Side-chain swaps in a minibinder against nitroreductase

The target was a nitroreductase from the Terrabacteria group: MSRYRRSKVPTAPVMMGFPTVVLTTVGARTGVERTHMLGGFPDGDDAWLIVASKAGAATHPAWFINLAKKPDQIWLEVGNRKLRVVADSLQGKEREQALARIAEVAPRYGEYPKKTDREIPVIRLTPAG

The starting minibinder was: MLEIILKREKEGDILDFFVTVKYKGKTVEVDLFEIGISNGKRDINYDTLMDELDKEGFDEEEPEELLKEVKEFLDKKLKELNKEEIRLRR

Predicted complex (target, then binder):
């Protein structure tokens, strides 16, 4: 976290081979603010895609549940920027195409759907206001 | 019984690293990248692990002590990243 937050640029740094962001959600049960280091893939000039892959695990990550239950309390750090954001879970062909584009940048994301029967969510984050 | 497993999975050219925590019949697994571990210098954020533990109800136990043990285990074992599985039993 501290290395990430020293960024002097407004773009997502590449860490471990893909663009990386920091997502903050509020625990659905606990109300505790939690931060997560994730792959965060640009989607146009001012939107980002994150993937609820949990490395192909059978269950959704806790942060996905959190953002679904508390959609007004989501923040994203992208380089030196911290933004309150709105989440939109992509559906159908849009989701599939987004995941395919992500797998071009970070091939491991193409492997995760093969490990599980759950449909892996792809979430578009945009600035709130 | 507390059991902490650091596991490396290789699939083709891809290496993924996981922490599995088993405690009093409950199990969580977290991708090691998501807790912020990077080569050279360890910059660990345990919030993702804590969020998963909270989801499974581990917060009804001694979560500070559990986290301390996980941190100590990871700090000690991360030098051994080329091992496929490292396990702590308590």
């Amino acid at each position: 976290m501290s290395r990430y937050r020293r960024s002097k640029v407004p773009t997502a740094p590449v860490m471990m081979g893909f663009p990386t962001v920091v997502l903050t959600t509020v625990g659905a049960r606990t109300g505790v603010e939690r931060t997560h280091m994730l792959g965060g893939f640009p989607d146009g000039d001012d939107a980002w895609l994150i993937v609820a892959s949990k490395a192909g695990a059978a269950t959704h990550p806790a942060w996905f549940i959190n953002l679904a239950k508390k959609p007004d309390q989501i923040w994203l750090e992208v380089g030196n920027r911290k933004l309150r954001v709105v989440a939109d879970s992509l559906q159908g062909k849009e989701r599939e195409q987004a995941l395919a584009r992500i797998a071009e940048v970070a091939p491991r994301y193409g492997e995760y759907p093969k490990k599980t029967d759950r449909e892996i969510p792809v979430i578009r984050l945009t600035p709130a206001g | 019984m507390l059991e902490i497993i650091l596991k490396r999975e290789k699939e083709g050219d891809i290496l993924d690293f996981f922490v599995t925590v088993k405690y009093k019949g409950k199990t969580v697994e977290v991708d090691l990248f998501e807790i912020g571990i990077s080569n050279g210098k360890r910059d660990i954020n345990y919030d993702t692990l804590m969020d998963e533990l909270d989801k499974e109800g581990f917060d009804e136990e001694e979560p500070e002590e559990l986290l301390k043990e996980v941190k100590e285990f990871l700090d000690k074992k991360l030098k051994e990243l080329n091992k496929e599985e490292i396990r702590l039993r308590r």

All structures and effects on binding described here were computed, not measured.

The first candidate, D16Y+F33V, was strongly disfavored by the calculation. In the starting binder, D16 on strand 2 formed a salt bridge with target R108, and loop residue F33 lay against the target's hydrophobic M16, F18, M37 and L38. No reliable pose emerged, and either the lost charge or the smaller hydrophobic group could have been responsible.

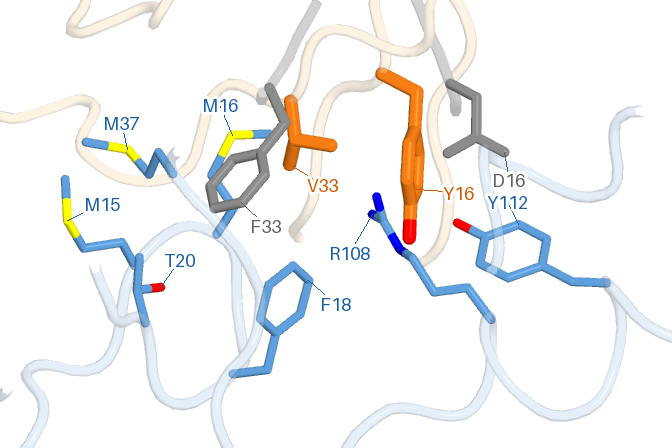
D16Y+F33V near target M16, F18, M37 and R108, with old side chains gray, new ones orange and target residues blue. Dashes in these pictures mark polar contacts in a single prediction; the description keeps to bonds found in a majority of the models.

I37M+D51M also came out far behind the start in the prediction. The binder's loop residue I37 had no stable contact, but D51 on helix 1 hydrogen-bonded to target H36 and N66. Methionine is a poor substitute in such bonds, which may explain why this candidate could not be placed with confidence.

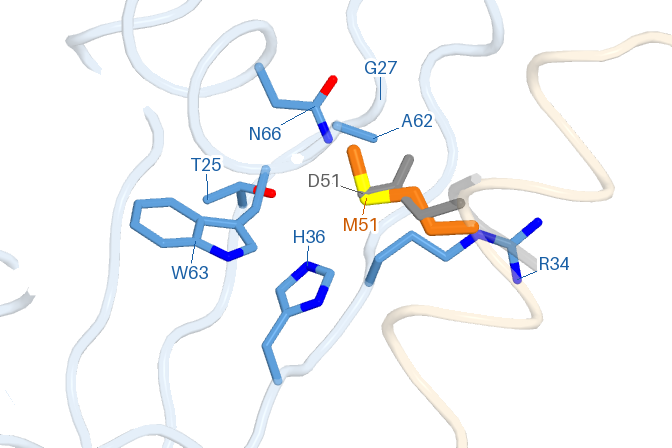
D51M among target R34, H36, A62 and N66.

With N39E+R42E, computed binding went up, and this became the current lead. Neither loop position had engaged the target steadily before. E39 now rested against target R3, M15 and M37 and hydrogen-bonded to R3 and the Y4 backbone, while E42 stayed free. A more acidic loop plausibly suited the target's arginine-bearing N-terminus, although neither swap was tested alone.

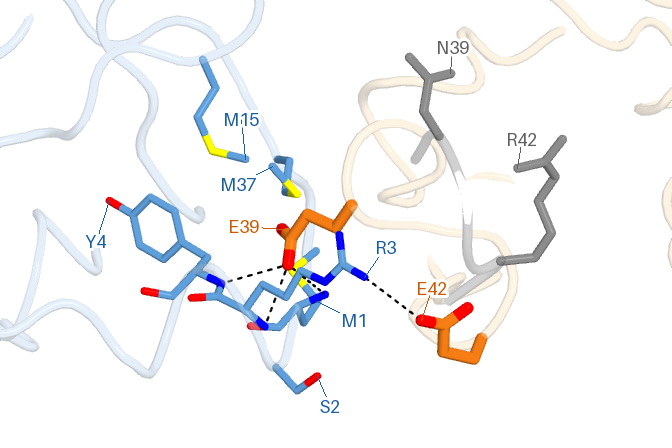
N39E+R42E with target R3, Y4, M15 and M37.

D31L, on strand 3, was favored by the calculation and carried forward. The aspartate had no lasting partner, whereas leucine packed against target K54 and A55, probably because it suited the alanine methyl and the lysine's hydrocarbon stem. Binder D16 also gained a hydrogen bond to target Y112, though E39 let go of target M15.

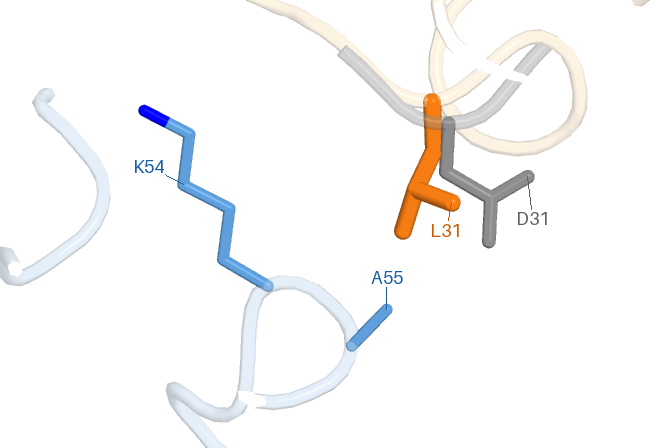
D31L beside target K54 and A55.

Computed binding went down sharply with E11T+E34T. Position 11, on strand 1, made no steady contact either way. Loop residue E34 had shared a backbone hydrogen bond with target M37, but threonine leaned on target M16 instead. The binder shifted, and its I14 and L15 lost their hold on target R108.

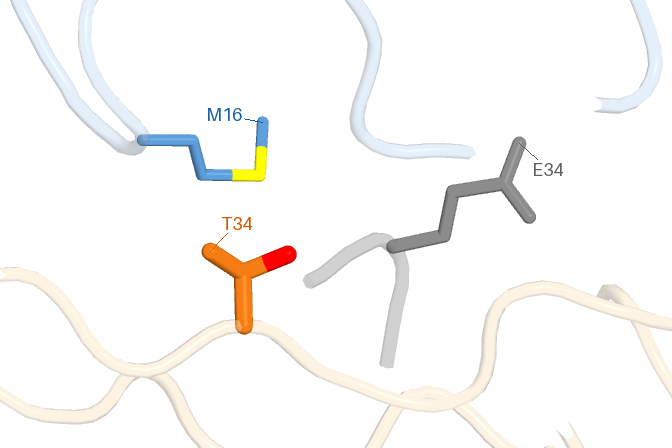
E34T next to target M16.

D43I fell far behind the current lead in the prediction. This loop aspartate had hydrogen-bonded to target S2, which an isoleucine side chain cannot do. The pose moved and binder D16 lost its bond to target Y112, suggesting that a small polar contact helped position the whole binder.

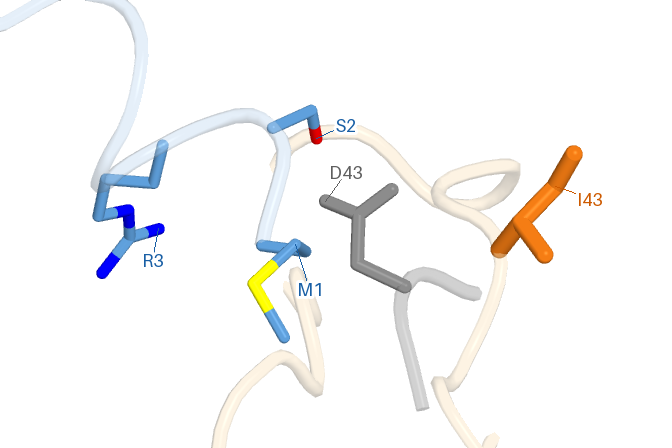
D43I with target M1, S2 and R3.

The calculation disfavored E34T+K55Y. On helix 1, tyrosine gave up the lysine's hydrogen bond to the backbone of target H60, kept contact with A62 and reached I65. T34 again lost the backbone bond to target M37, and the pose again shifted, casting suspicion on the shared swap.

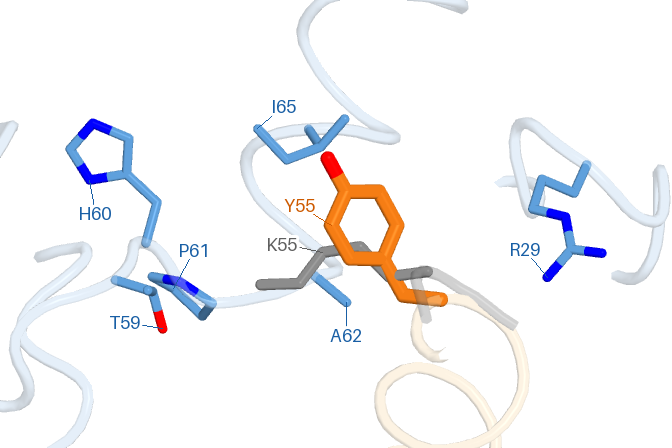
K55Y near target H60, A62 and I65.

For D47Y+D54N, computed binding dropped steeply. Both helix 1 aspartates had formed salt bridges with target R34, and D47 also hydrogen-bonded to target T35. There was no trustworthy pose to inspect, but removing negative charge around that arginine was a likely cause.

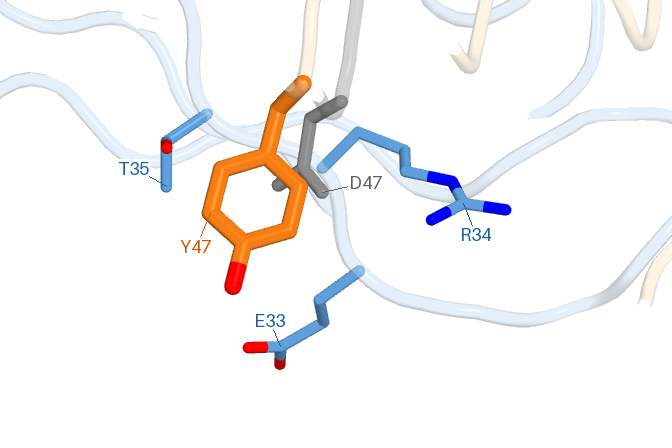
D47Y beside target E33, R34 and T35.

E9L+E29D came out behind in the prediction. Leucine on strand 1 removed a salt bridge to target K115. On strand 3, E29 had used its backbone to hydrogen-bond to target K54, which D29 only grazed. The binder shifted as well, and the effects of the two swaps could not be separated.

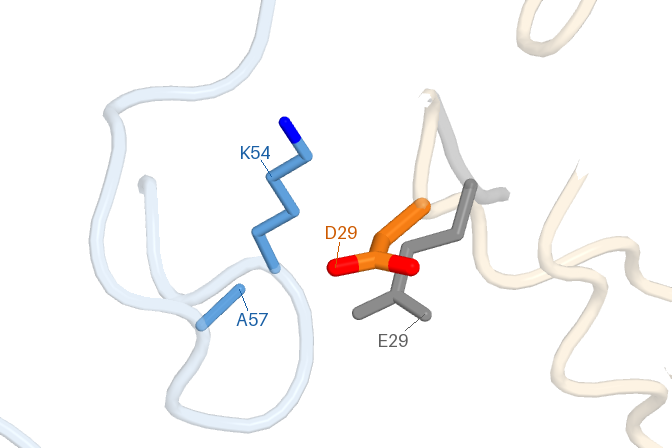
E29D with target K54 and A57.

E11T+K77N came out ahead in the prediction, and both swaps joined the current lead. This time T11 settled against target E111 and K115 and hydrogen-bonded to the lysine, where glutamate had found no steady partner. Position 77, on helix 2, stayed out of the interface. Elsewhere, binder F18 reached target K54, and E34 gained a hydrogen bond to target W63. The contacts pointed to T11 without isolating it, and made E34T the likelier liability in the earlier pairing.

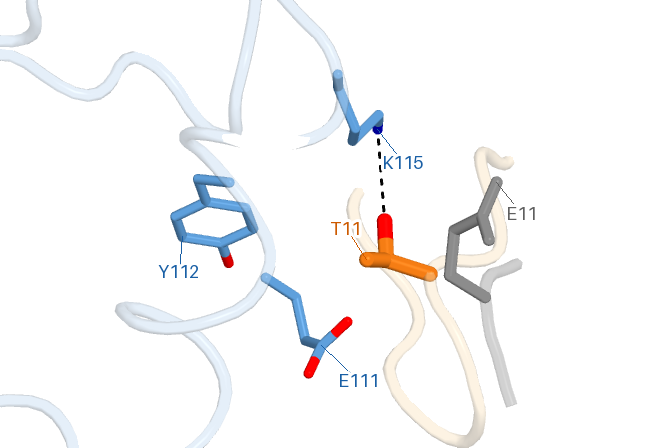
E11T near target E111, Y112 and K115.

E34R+E52G was heavily disfavored by the calculation, with no dependable pose. Binder E34 had bonded to target M37 and W63, while E52 on helix 1 paired with target K54 and hydrogen-bonded to the A62 backbone. Reversing one charge and deleting the other probably disrupted both sites, and glycine may also have loosened the helix.

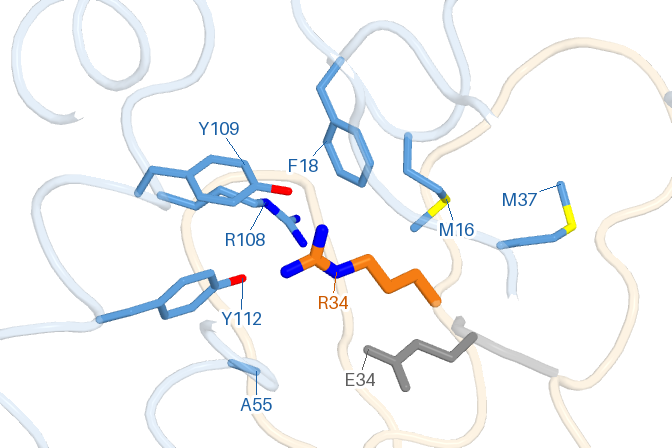
E34R among target M16, F18, M37 and R108.

F18D alone sent computed binding far down. The binder's phenylalanine on strand 2 had covered target K54 and A55, and aspartate held neither. Nearby, binder D16 lost target A55 and Y112. As at position 31, this patch appeared to prefer a hydrophobic side chain to a short acid, despite the lysine's charge.

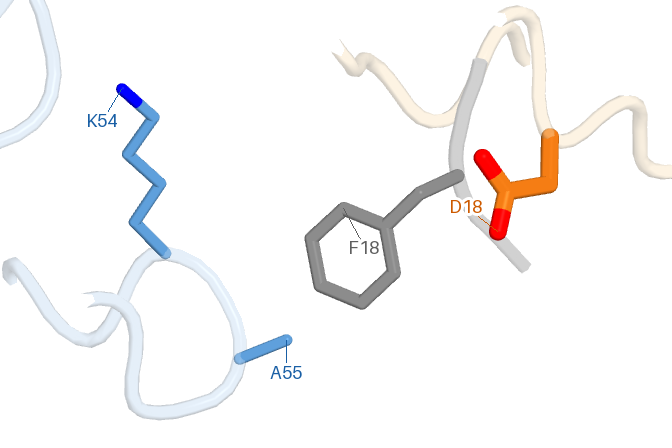
F18D beside target K54 and A55.

The prediction put T11D far behind the current lead. Aspartate exchanged the threonine's contacts with target E111 and K115 for a salt bridge to R108, while binder E9 lost its bridge to K115. Neither acid tried at position 11 occupied the threonine's site, perhaps because target E111 repelled them.

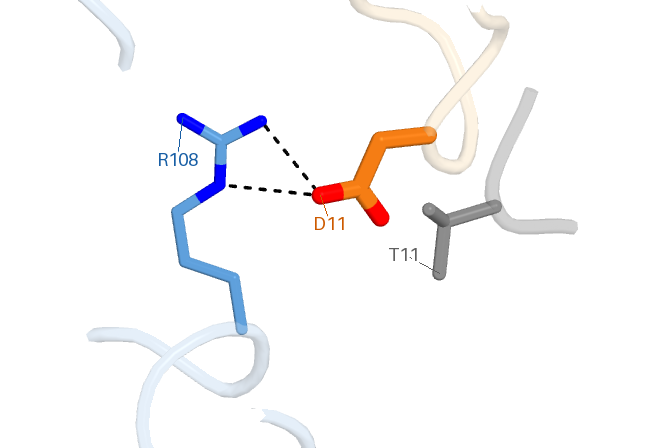
T11D with target R108.

E34I was strongly disfavored by the calculation. Isoleucine only brushed target M16, and the hydrogen bonds to M37 and W63 disappeared, as did the salt bridge from binder D16 to target R108. Like threonine, it seemed unable to hold the loop where its backbone could pair with the target's.

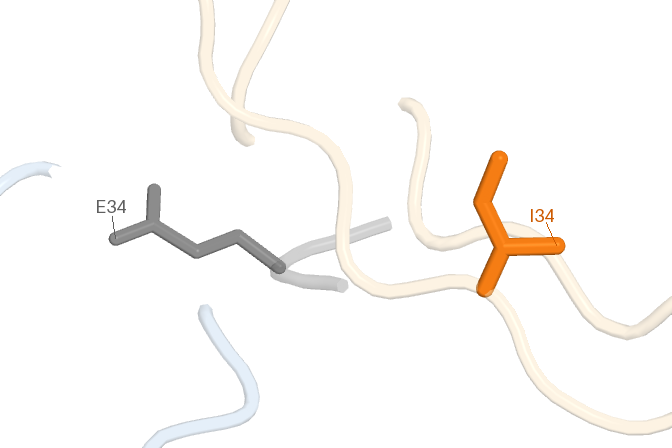
E34I in close-up, with no target residue near enough to be drawn.

Computed binding went down a long way with M50S+D54P. On helix 1, M50 had lain against target R34, and D54 had formed salt bridges with target R29 and R34. Neither replacement kept a stable contact, and binder D51 lost target H36. Proline may have distorted the helix in addition to removing a charge.

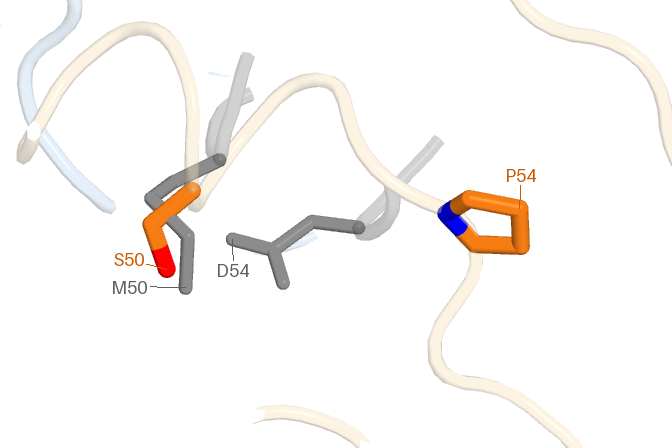
M50S+D54P in close-up, with no target residue within drawing distance.

D16E+E52D came out behind in the prediction. Both acids kept their salt bridges and hydrogen bonds, but the longer E16 no longer packed against target A55, nor the shorter D52 against target A62. Binder F18 and L31 also slipped off target K54. Side-chain length thus seemed to matter even with charge conserved.

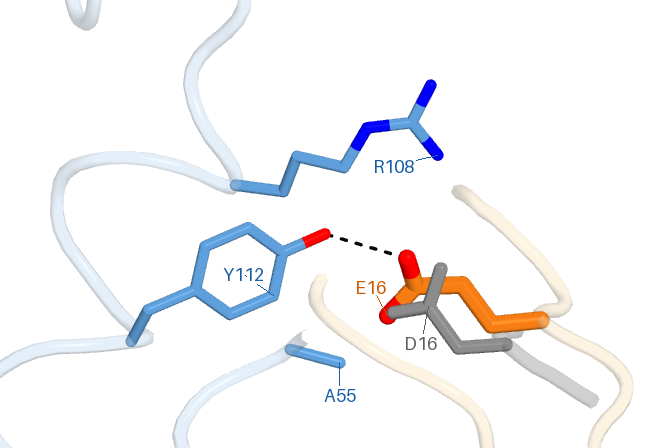
D16E near target A55, R108 and Y112.

The calculation disfavored E34Y by a wide margin. Tyrosine found target L38 but lost the hydrogen bonds to M37 and W63, and binder F33 parted from target M15. The new packing apparently could not replace the glutamate's polar anchoring.

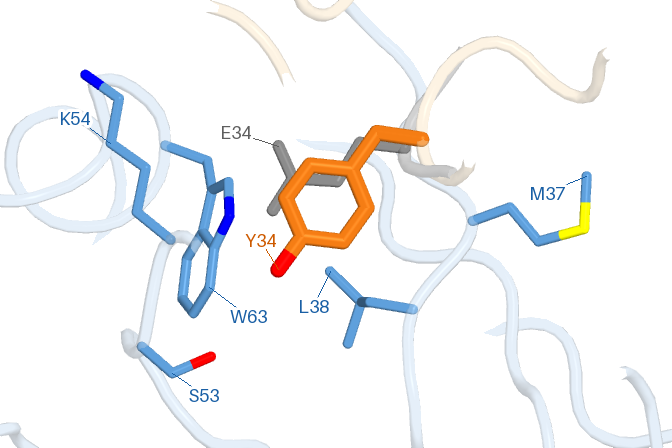
E34Y with target M37, L38 and W63.

The best design overall carried E11T+D31L+N39E+R42E+K77N and came out far ahead of the start in the prediction, with a confidently modelled interface.

Its sequence was: MLEIILKREKTGDILDFFVTVKYKGKTVEVLLFEIGISEGKEDINYDTLMDELDKEGFDEEEPEELLKEVKEFLDKNLKELNKEEIRLRR

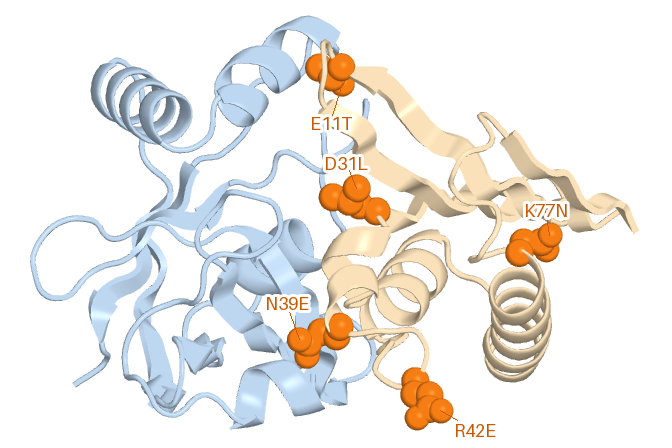
The final complex, with the target pale blue, the binder pale orange and the side chains that differ from the start as orange spheres.

Against this target, the predictions favored an acidic face on binder helix 1: D47, D51 and D54 around target R34, and E52 reaching target K54. On the strands, they favored acids at 9 and 16 for target K115 and R108, with a small, neutral, polar threonine at 11. Hydrophobic side chains were preferred at binder 18 and 31, over target K54 and A55, while F33 covered the patch around target M16 and M37. In the loop, the preferred arrangement had E39 and D43 hydrogen-bonding to the target's N-terminus, and glutamate at 34, where every candidate carrying a replacement fell behind.

The calculations argued against exchanging those hydrogen-bonding acids for hydrophobic residues, or placing aspartate at 11, 18 or 31. On the weaker evidence of paired swaps, they also discouraged glycine or proline in helix 1 and changes in the length of acids that already fitted their sites.